Antibody variants against a RidA family protein

A lone tryptophan, the only one in the target, marks a largely helical site on this RidA family protein. The binder is an antibody Fv, and numbering runs sequentially along each chain shown. Every structure and binding outcome here is predicted rather than measured.

Target: MTDAIISSRAPAPVGPYPHARRAGQLLFLSGIGPRQAGSSEIPGVELDERGEVVSYDFALQCHAVFRNIKAVLAEAGTSWNRIVDVTVFLTDMKKDFATFNRIYAEYFTEHQPCRTTVEVNRLPTPIAIELKVIATIE

Starting antibody: VH: QVQLQESGAGLVKPSETLSLTCGVAGGRIRIDDWSWIRQPPGKGLEWIGEILYKEFTYYNPSLKSRVTISVDTSKSQFSLKLSSVTAADTAVYYCARVDFTSRRSDAFDYWGQGTLVTVSS VL: DIQMTQSPSILSASVGDRVTITCRASQSVRKFLAWYQQKPGKAPTLVIYDATHLFSGVPSRFSGTESGTEFTLTISSLQPDDFATYYCQQLRSPPLTFGQGTKLEIK

Predicted starting complex, target first:
Amino acid sequence: MTDAIISSRAPAPVGPYPHARRAGQLLFLSGIGPRQAGSSEIPGVELDERGEVVSYDFALQCHAVFRNIKAVLAEAGTSWNRIVDVTVFLTDMKKDFATFNRIYAEYFTEHQPCRTTVEVNRLPTPIAIELKVIATIE
Amino acid sequence: QVQLQESGAGLVKPSETLSLTCGVAGGRIRIDDWSWIRQPPGKGLEWIGEILYKEFTYYNPSLKSRVTISVDTSKSQFSLKLSSVTAADTAVYYCARVDFTSRRSDAFDYWGQGTLVTVSS
Amino acid sequence: DIQMTQSPSILSASVGDRVTITCRASQSVRKFLAWYQQKPGKAPTLVIYDATHLFSGVPSRFSGTESGTEFTLTISSLQPDDFATYYCQQLRSPPLTFGQGTKLEIK
């Protein structure tokens, strides 16, 4: 039985891990950021010569994260309404939380998982948002 | 309840740019996945590409250098541009939708009626 | 790219017949396969999604099966309205390729 999930429609991991791993009836997604599949590009970001963020389009990144999560869920054979827990990592809570909440509500109108939102100093790539998701399978 | 309607010029000269717009009623332009598909007369279907929210695009590699798909959320429309056309680009062009929050796989549940574009030398 | 091969290219049948159209993927597409019906001069319409699930409003005489990389569309008792061209499509990975089509003709 294959417990690891890799999707060609989600961006390649930046390290030695799958997009998701099955454990019993649960599916644990890896941290999912906004990069595009088949690319190292980060949508809606402007970087300086040192690779530091000058500006970013948070809404664009947020939608990209949700698209990547959908691709991983589809590859695993589960669905959006099977998401049970969401952890949200933002790099700027004060600036971006209201926008995050508005966009999030568009995707979770009928089924609403548990959610935790935290601010972090930095993520592995120059992104404003990353999500950790747990879903059920079956 | 979701309705898609293609529009644009039906005749395009060789080497010029084919330009089409799909109007969307009843769909969620910001969330759902929007595709263009074409069908040359008497032949099968060819997927051109898709767009989700502004600029998340994937294009058929056979057309990639010539294709641009874009969306205008304020007008509830998305568009296709295909540059440097030849007679081989003569086809019926369809726009189609995948429902993002579908419980199942991505499938095109709503299609436009299609519009014939002829490339005439 | 994942290639989708349909057979037969043309299928002649009579009203009341049971017919089966086959689609084979060049590599695993898991359940990510759809079937469409297209009548002359019209846009395709969705028949089957997820390889085996009937789309809303499609008559129960239509069914889909999956076995490895082989998929079938079966019509258990043909009706006059079923004479059309049928396409399969894989949706696992871009490009989202279609089969070449099967024209179902009246005998």
């Amino acid at each position: 039985m294959t417990d690891a999930i890799i999707s060609s429609r989600a961006p390649a991991p930046v390290g030695p891990y799958p997009h998701a791993r099955r454990a019993g009836q649960l599916l644990f997604l890896s941290g999912i950021g906004p990069r595009q599949a088949g690319s190292s590009e980060i949508p809606g970001v402007e970087l300086d010569e040192r690779g530091e963020v000058v500006s970013y389009d948070f809404a664009l990144q947020c939608h990209a994260v949700f698209r990547n999560i959908k691709a991983v869920l589809a590859e695993a054979g589960t669905s959006w309404n099977r998401i049970v827990d969401v952890t949200v990592f933002l790099t700027d809570m004060k600036k971006d939380f209201a926008t995050f909440n508005r966009i999030y509500a568009e995707y979770f109108t009928e089924h609403q998982p548990c959610r935790t939102t935290v601010e972090v100093n930095r993520l592995p790539t120059p992104i404003a948002i990353e999500l950790k998701v747990i879903a059920t399978i079956e | 309840q979701v309705q898609l309607q293609e529009s644009g010029a039906g005749l395009v000269k060789p080497s010029e740019t084919l330009s089409l717009t799909c109007g969307v009623a009843g769909g969620r332009i910001r969330i759902d996945d929007w595709s263009w598909i074409r069908q040359p007369p008497g032949k099968g279907l060819e997927w051109i590409g898709e767009i989700l929210y502004k600029e998340f695009t994937y294009y058929n590699p056979s057309l990639k250098s010539r294709v641009t798909i874009s969306v205008d959320t304020s007008k509830s429309q998305f568009s296709l541009k295909l540059s440097s056309v030849t007679a081989a680009d003569t086809a019926v062009y369809y726009c189609a939708r995948v429902d993002f929050t579908s419980r199942r796989s991505d499938a095109f549940d709503y299609w436009g009626q299609g519009t014939l574009v002829t490339v005439s030398s | 790219d994942i290639q989708m091969t349909q057979s037969p290219s043309i299928l002649s049948a009579s009203v009341g017949d049971r017919v089966t159209i086959t689609c084979r993927a060049s590599q695993s597409v898991r359940k990510f396969l759809a079937w469409y019906q297209q009548k002359p001069g019209k846009a395709p319409t969705l028949v089957i999604y997820d390889a085996t699930h009937l789309f809303s409003g499609v008559p129960s005489r239509f069914s889909g099966t999956e076995s490895g990389t082989e998929f079938t569309l079966t019509i258990s008792s043909l009706q006059p309205d079923d004479f059309a061209t049928y396409y399969c499509q894989q949706l696992r990975s871009p490009p989202l390729t279609f089969g070449q089509g099967t024209k179902l003709e009246i005998k």

Antibody residues are marked heavy or light, and all others belong to the target. Each mutant is compared with the parent sequence, the best design up to that point.

1. Problem: Heavy Phe100 rests against Arg67, Lys70, Trp80 and Tyr107, while light Arg30 forms a salt bridge with Glu75. What is the likely effect of heavy Phe100Gly with light Arg30Lys? Solution: Likely a large loss in binding, so neither change is kept. No reliable complex emerges. Removing the ring plausibly empties a pocket, but the two effects cannot be separated.

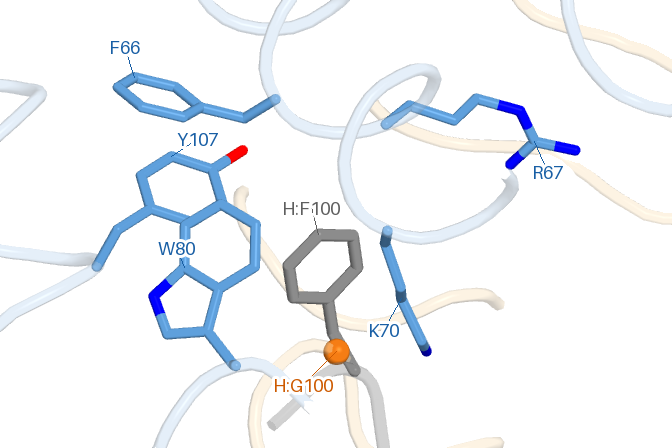
Heavy Phe100Gly, with the old side chain gray, the new residue orange, and target Phe66, Arg67, Lys70, Trp80 and Tyr107 blue. Only one of the repeated predictions is pictured each time, with dashes for its possible hydrogen bonds; some don't hold up in repeat predictions, and the text doesn't count them.

2. Problem: Heavy Phe56 touches Gln36, Pro43, Leu60, His63, Ala64 and Arg67. True or false: heavy Phe56Tyr would favor binding. Solution: False; predicted binding is about the same, and the parent sequence stays. Tyrosine hydrogen-bonds to Asn68 but leaves Pro43, Leu60 and His63, so gains and losses may cancel.

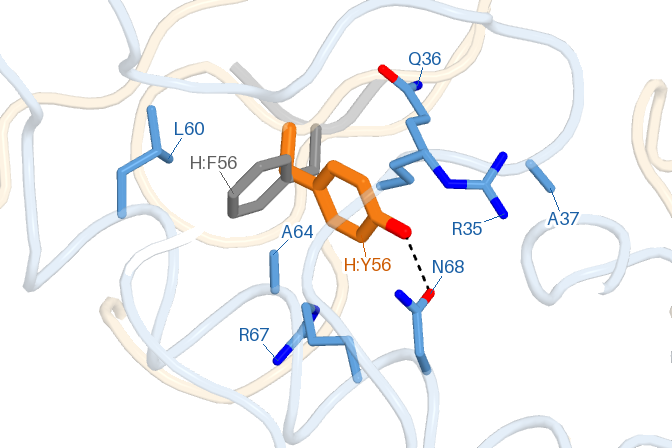
Heavy Phe56Tyr with target Gln36, Leu60, Ala64, Arg67 and Asn68.

3. Problem: Heavy Asp106 forms salt bridges with Arg9 and Lys70. Does the heavy Asp106Gln mutant bind more tightly or more loosely than the parent sequence? Solution: More loosely, by prediction, and it is dropped. Its placement is uncertain, but neutral glutamine presumably surrenders the charge pairing without adding useful packing.

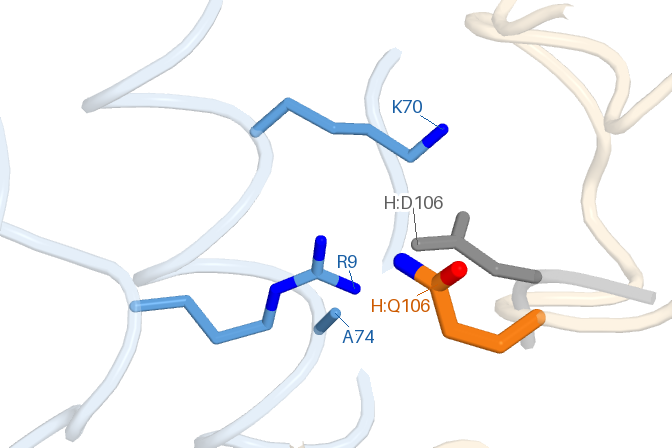
Heavy Asp106Gln with target Arg9, Lys70 and Ala74.

4. Problem: Heavy Glu55 lies against Leu60. Does heavy Glu55Trp favor or disfavor binding? Solution: It is predicted to disfavor binding and is set aside. With no dependable structure, it is only a guess that the double ring is too bulky here.

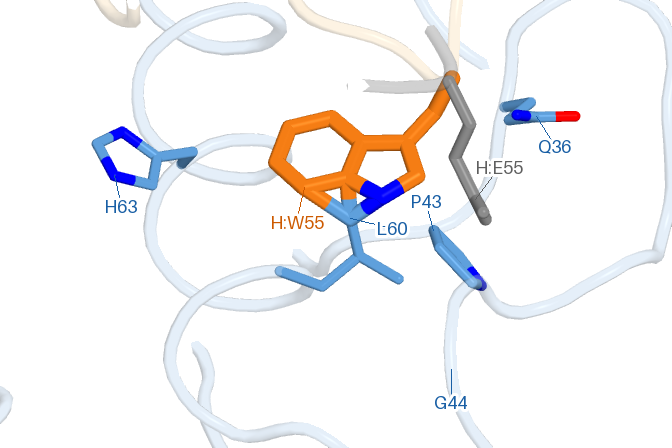
Heavy Glu55Trp with target Gln36, Pro43, Leu60 and His63.

5. Problem: Heavy Phe100 sits among Arg67, Lys70, Trp80 and Tyr107. Does the heavy Phe100Tyr mutant retain less affinity than the parent sequence? Solution: Yes, far less is predicted, so phenylalanine stays. The antibody cannot be placed with confidence. Tyrosine adds only a hydroxyl, which suggests a snug pocket with no room or partner for a polar tip.

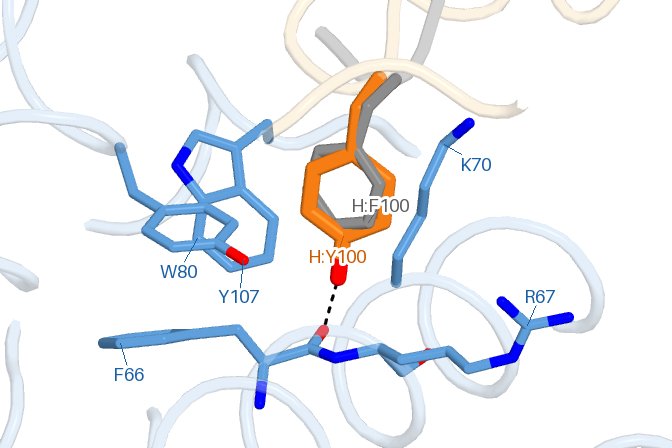
Heavy Phe100Tyr with target Phe66, Arg67, Lys70, Trp80 and Tyr107.

6. Problem: Heavy Glu55 touches Leu60. What is the likely effect of heavy Glu55Tyr? Solution: Likely no real difference in predicted binding, and glutamate remains. Tyrosine keeps Leu60 and reaches Pro43, so a single ring seems to fit while adding little.

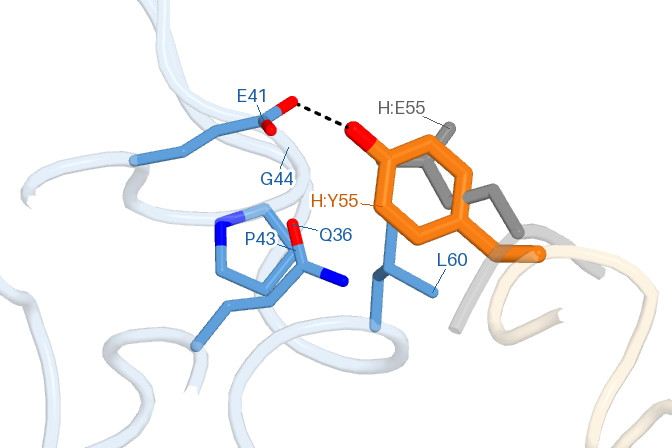
Heavy Glu55Tyr with target Gln36, Glu41, Pro43 and Leu60.

7. Problem: Heavy Phe56 is surrounded by Gln36, Pro43, Leu60, His63, Ala64 and Arg67. True or false: heavy Phe56Leu would favor binding. Solution: True; the predicted gain is large, and this mutant becomes the parent sequence. Leucine keeps Pro43, Leu60, His63 and Ala64 and makes a backbone hydrogen bond to Arg67. Heavy Thr57 gains one to Gln36, and heavy Phe100 reaches Phe66. A smaller, branched hydrophobic group probably lets the loop settle better against the helix.

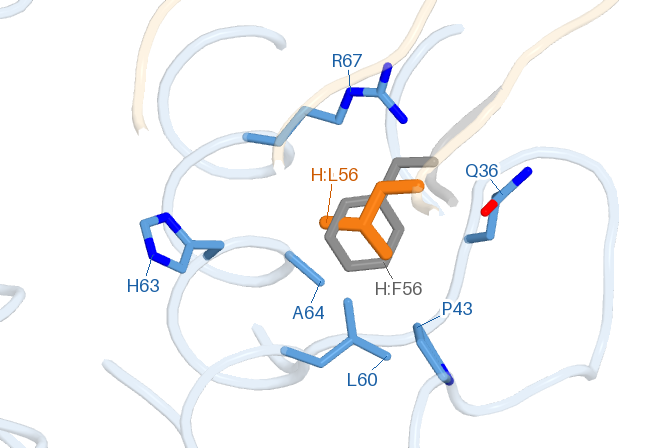
Heavy Phe56Leu with target Gln36, Pro43, Leu60, His63, Ala64 and Arg67.

8. Problem: Light Pro94 leans on Arg9. Does the light Pro94Phe mutant bind more tightly or more loosely? Solution: More tightly, as modelled, and the change is carried forward. Phenylalanine still meets Arg9, and light Arg92 and light Ser93 now hydrogen-bond to Ser8, although heavy Phe100 and heavy Thr101 lose some packing. The ring may cover arginine's flat end, or removing proline may free the loop.

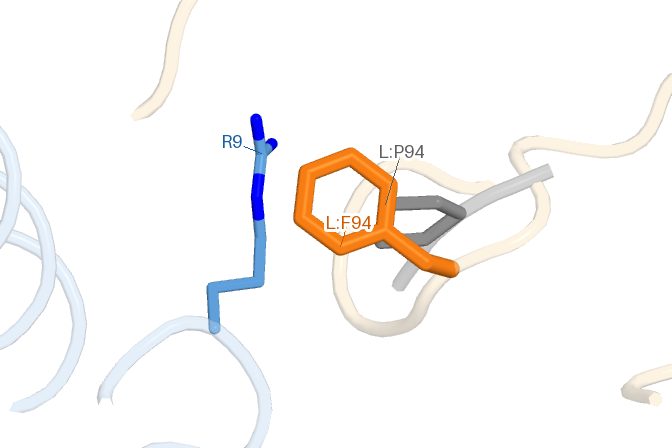
Light Pro94Phe with target Arg9.

9. Problem: Heavy Asp106 now pairs only with Lys70, and light Leu91 makes a backbone hydrogen bond to Arg9. Does heavy Asp106Phe with light Leu91Tyr favor or disfavor binding? Solution: The pair favors predicted binding, and both join the parent sequence. Heavy Phe106 spreads across Arg9, Lys70, Ala71 and Ala74, while light Tyr91 keeps the backbone bond. Covering the alanines and the carbon stems of the basic residues may outweigh a salt bridge, though neither change can be credited alone.

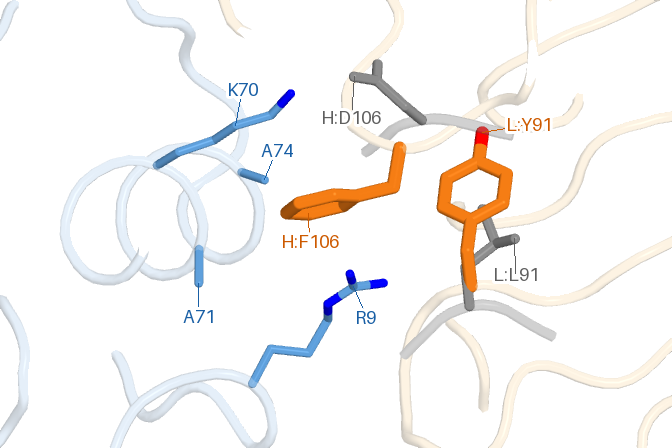
Heavy Asp106Phe and light Leu91Tyr with target Arg9, Lys70, Ala71 and Ala74.

10. Problem: Heavy Thr101 touches Trp80. Does the heavy Thr101Lys mutant retain less affinity? Solution: No, its computed affinity is about the same, and threonine stays. Lysine hydrogen-bonds to Thr109 and the backbone of target Glu106 and Tyr107, but leaves Trp80. The cost of ordering a flexible side chain may offset those bonds.

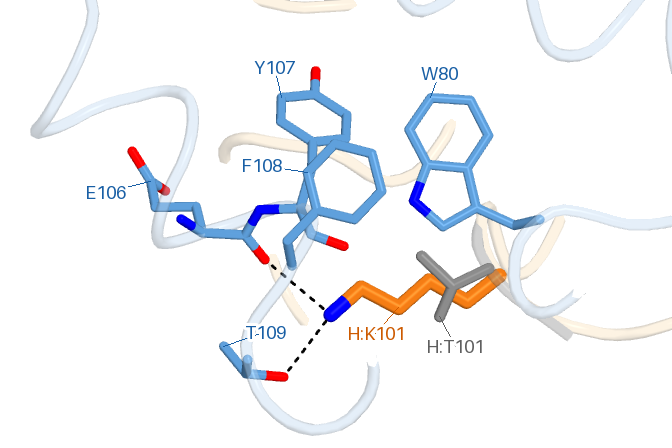
Heavy Thr101Lys with target Trp80, Glu106, Tyr107 and Thr109.

11. Problem: Heavy Ile31 rests on target Glu106 and Tyr107. What is the likely effect of heavy Ile31Val? Solution: No real difference in binding is expected, and the parent sequence stands. Valine touches the same residues, so isoleucine's extra carbon appears dispensable.

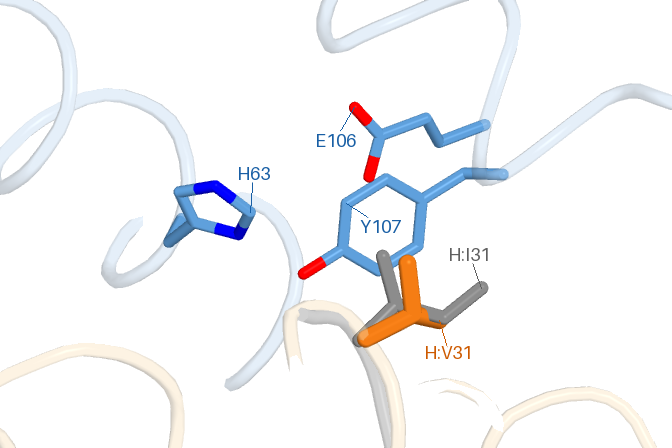
Heavy Ile31Val with target His63, Glu106 and Tyr107.

12. Problem: Light Phe32 covers Ala74 and Glu75. True or false: light Phe32Leu would favor binding. Solution: True, by prediction, and the change is kept. Leucine touches only Ala74, while heavy Thr101 reaches Tyr107 and heavy Arg103 reaches Asn81. Less bulk here may let the neighboring heavy loop seat better.

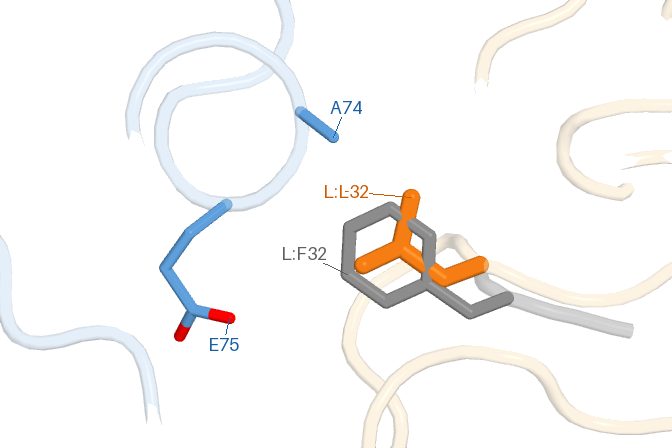
Light Phe32Leu with target Ala74 and Glu75.

13. Problem: Heavy Leu56 nestles among Pro43, Leu60, His63 and Ala64, and heavy Phe100 among Phe66, Arg67, Lys70, Trp80 and Tyr107. Does the mutant with heavy Leu56Thr and heavy Phe100Leu bind more tightly or more loosely? Solution: It is predicted to bind far more loosely and is discarded. The antibody shifts on the target. Heavy Thr56 touches only Gln36, heavy Leu100 misses Phe66 and Trp80, and heavy Ile31 leaves Tyr107. Both hydrophobic anchors are probably weakened, but their shares of the loss are unknown.

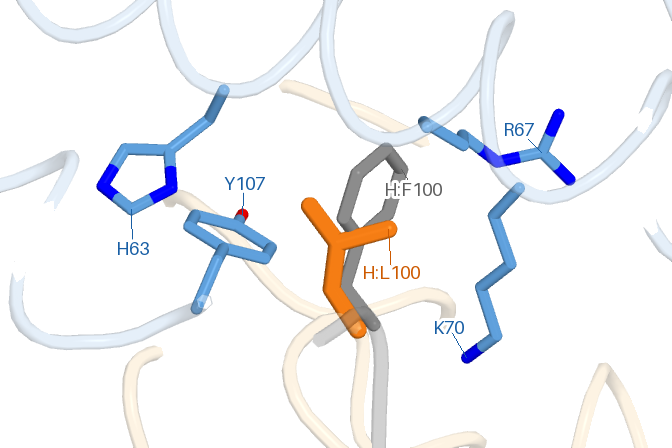
Heavy Phe100Leu, with the old binder laid onto the new pose, beside target His63, Arg67, Lys70 and Tyr107.

14. Problem: Heavy Phe106 lies across Arg9, Lys70, Ala71 and Ala74. Does heavy Phe106Glu favor or disfavor binding? Solution: It disfavors modelled binding, so phenylalanine remains. Glutamate forms a salt bridge with Arg9 but gives up the packing, which suggests that coverage matters more here than charge.

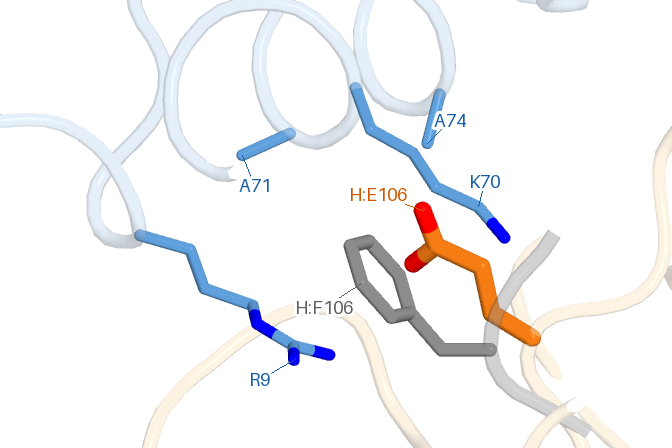
Heavy Phe106Glu with target Arg9, Lys70, Ala71 and Ala74.

The best design overall is mutant 12, which carries heavy Phe56Leu, heavy Asp106Phe, light Phe32Leu, light Leu91Tyr and light Pro94Phe. Its interface is confidently modelled, and it is predicted to bind far better than the start.

Final antibody: VH: QVQLQESGAGLVKPSETLSLTCGVAGGRIRIDDWSWIRQPPGKGLEWIGEILYKELTYYNPSLKSRVTISVDTSKSQFSLKLSSVTAADTAVYYCARVDFTSRRSFAFDYWGQGTLVTVSS VL: DIQMTQSPSILSASVGDRVTITCRASQSVRKLLAWYQQKPGKAPTLVIYDATHLFSGVPSRFSGTESGTEFTLTISSLQPDDFATYYCQQYRSFPLTFGQGTKLEIK

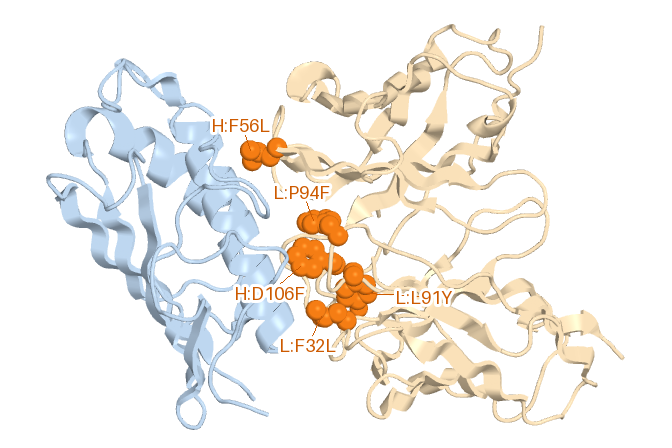
The final complex, with the target pale blue, the binder pale orange, and side chains that differ from the start as orange spheres.

The predictions favor well-fitted hydrophobic side chains at three heavy positions: phenylalanine at 100 beside Trp80 and Tyr107, leucine at 56 against Leu60 and Ala64, and phenylalanine at 106 over Ala71 and Ala74. On the light chain they favor leucine at 32 and phenylalanine at 94; tyrosine at 91 is untested alone. The modelled interface also holds salt bridges from heavy Asp33 to Arg67, heavy Glu50 to Arg9 and Arg67, heavy Arg30 to target Glu106, and light Arg30 and light Arg92 to Glu75.

On the heavy chain, the predictions tolerate valine at 31, tyrosine at 55 and lysine at 101. They disfavor tryptophan at 55, glutamine or glutamate at 106, and above all tyrosine at 100. Glycine or leucine at heavy 100 and threonine at heavy 56 also fare poorly, though each is seen only alongside another change.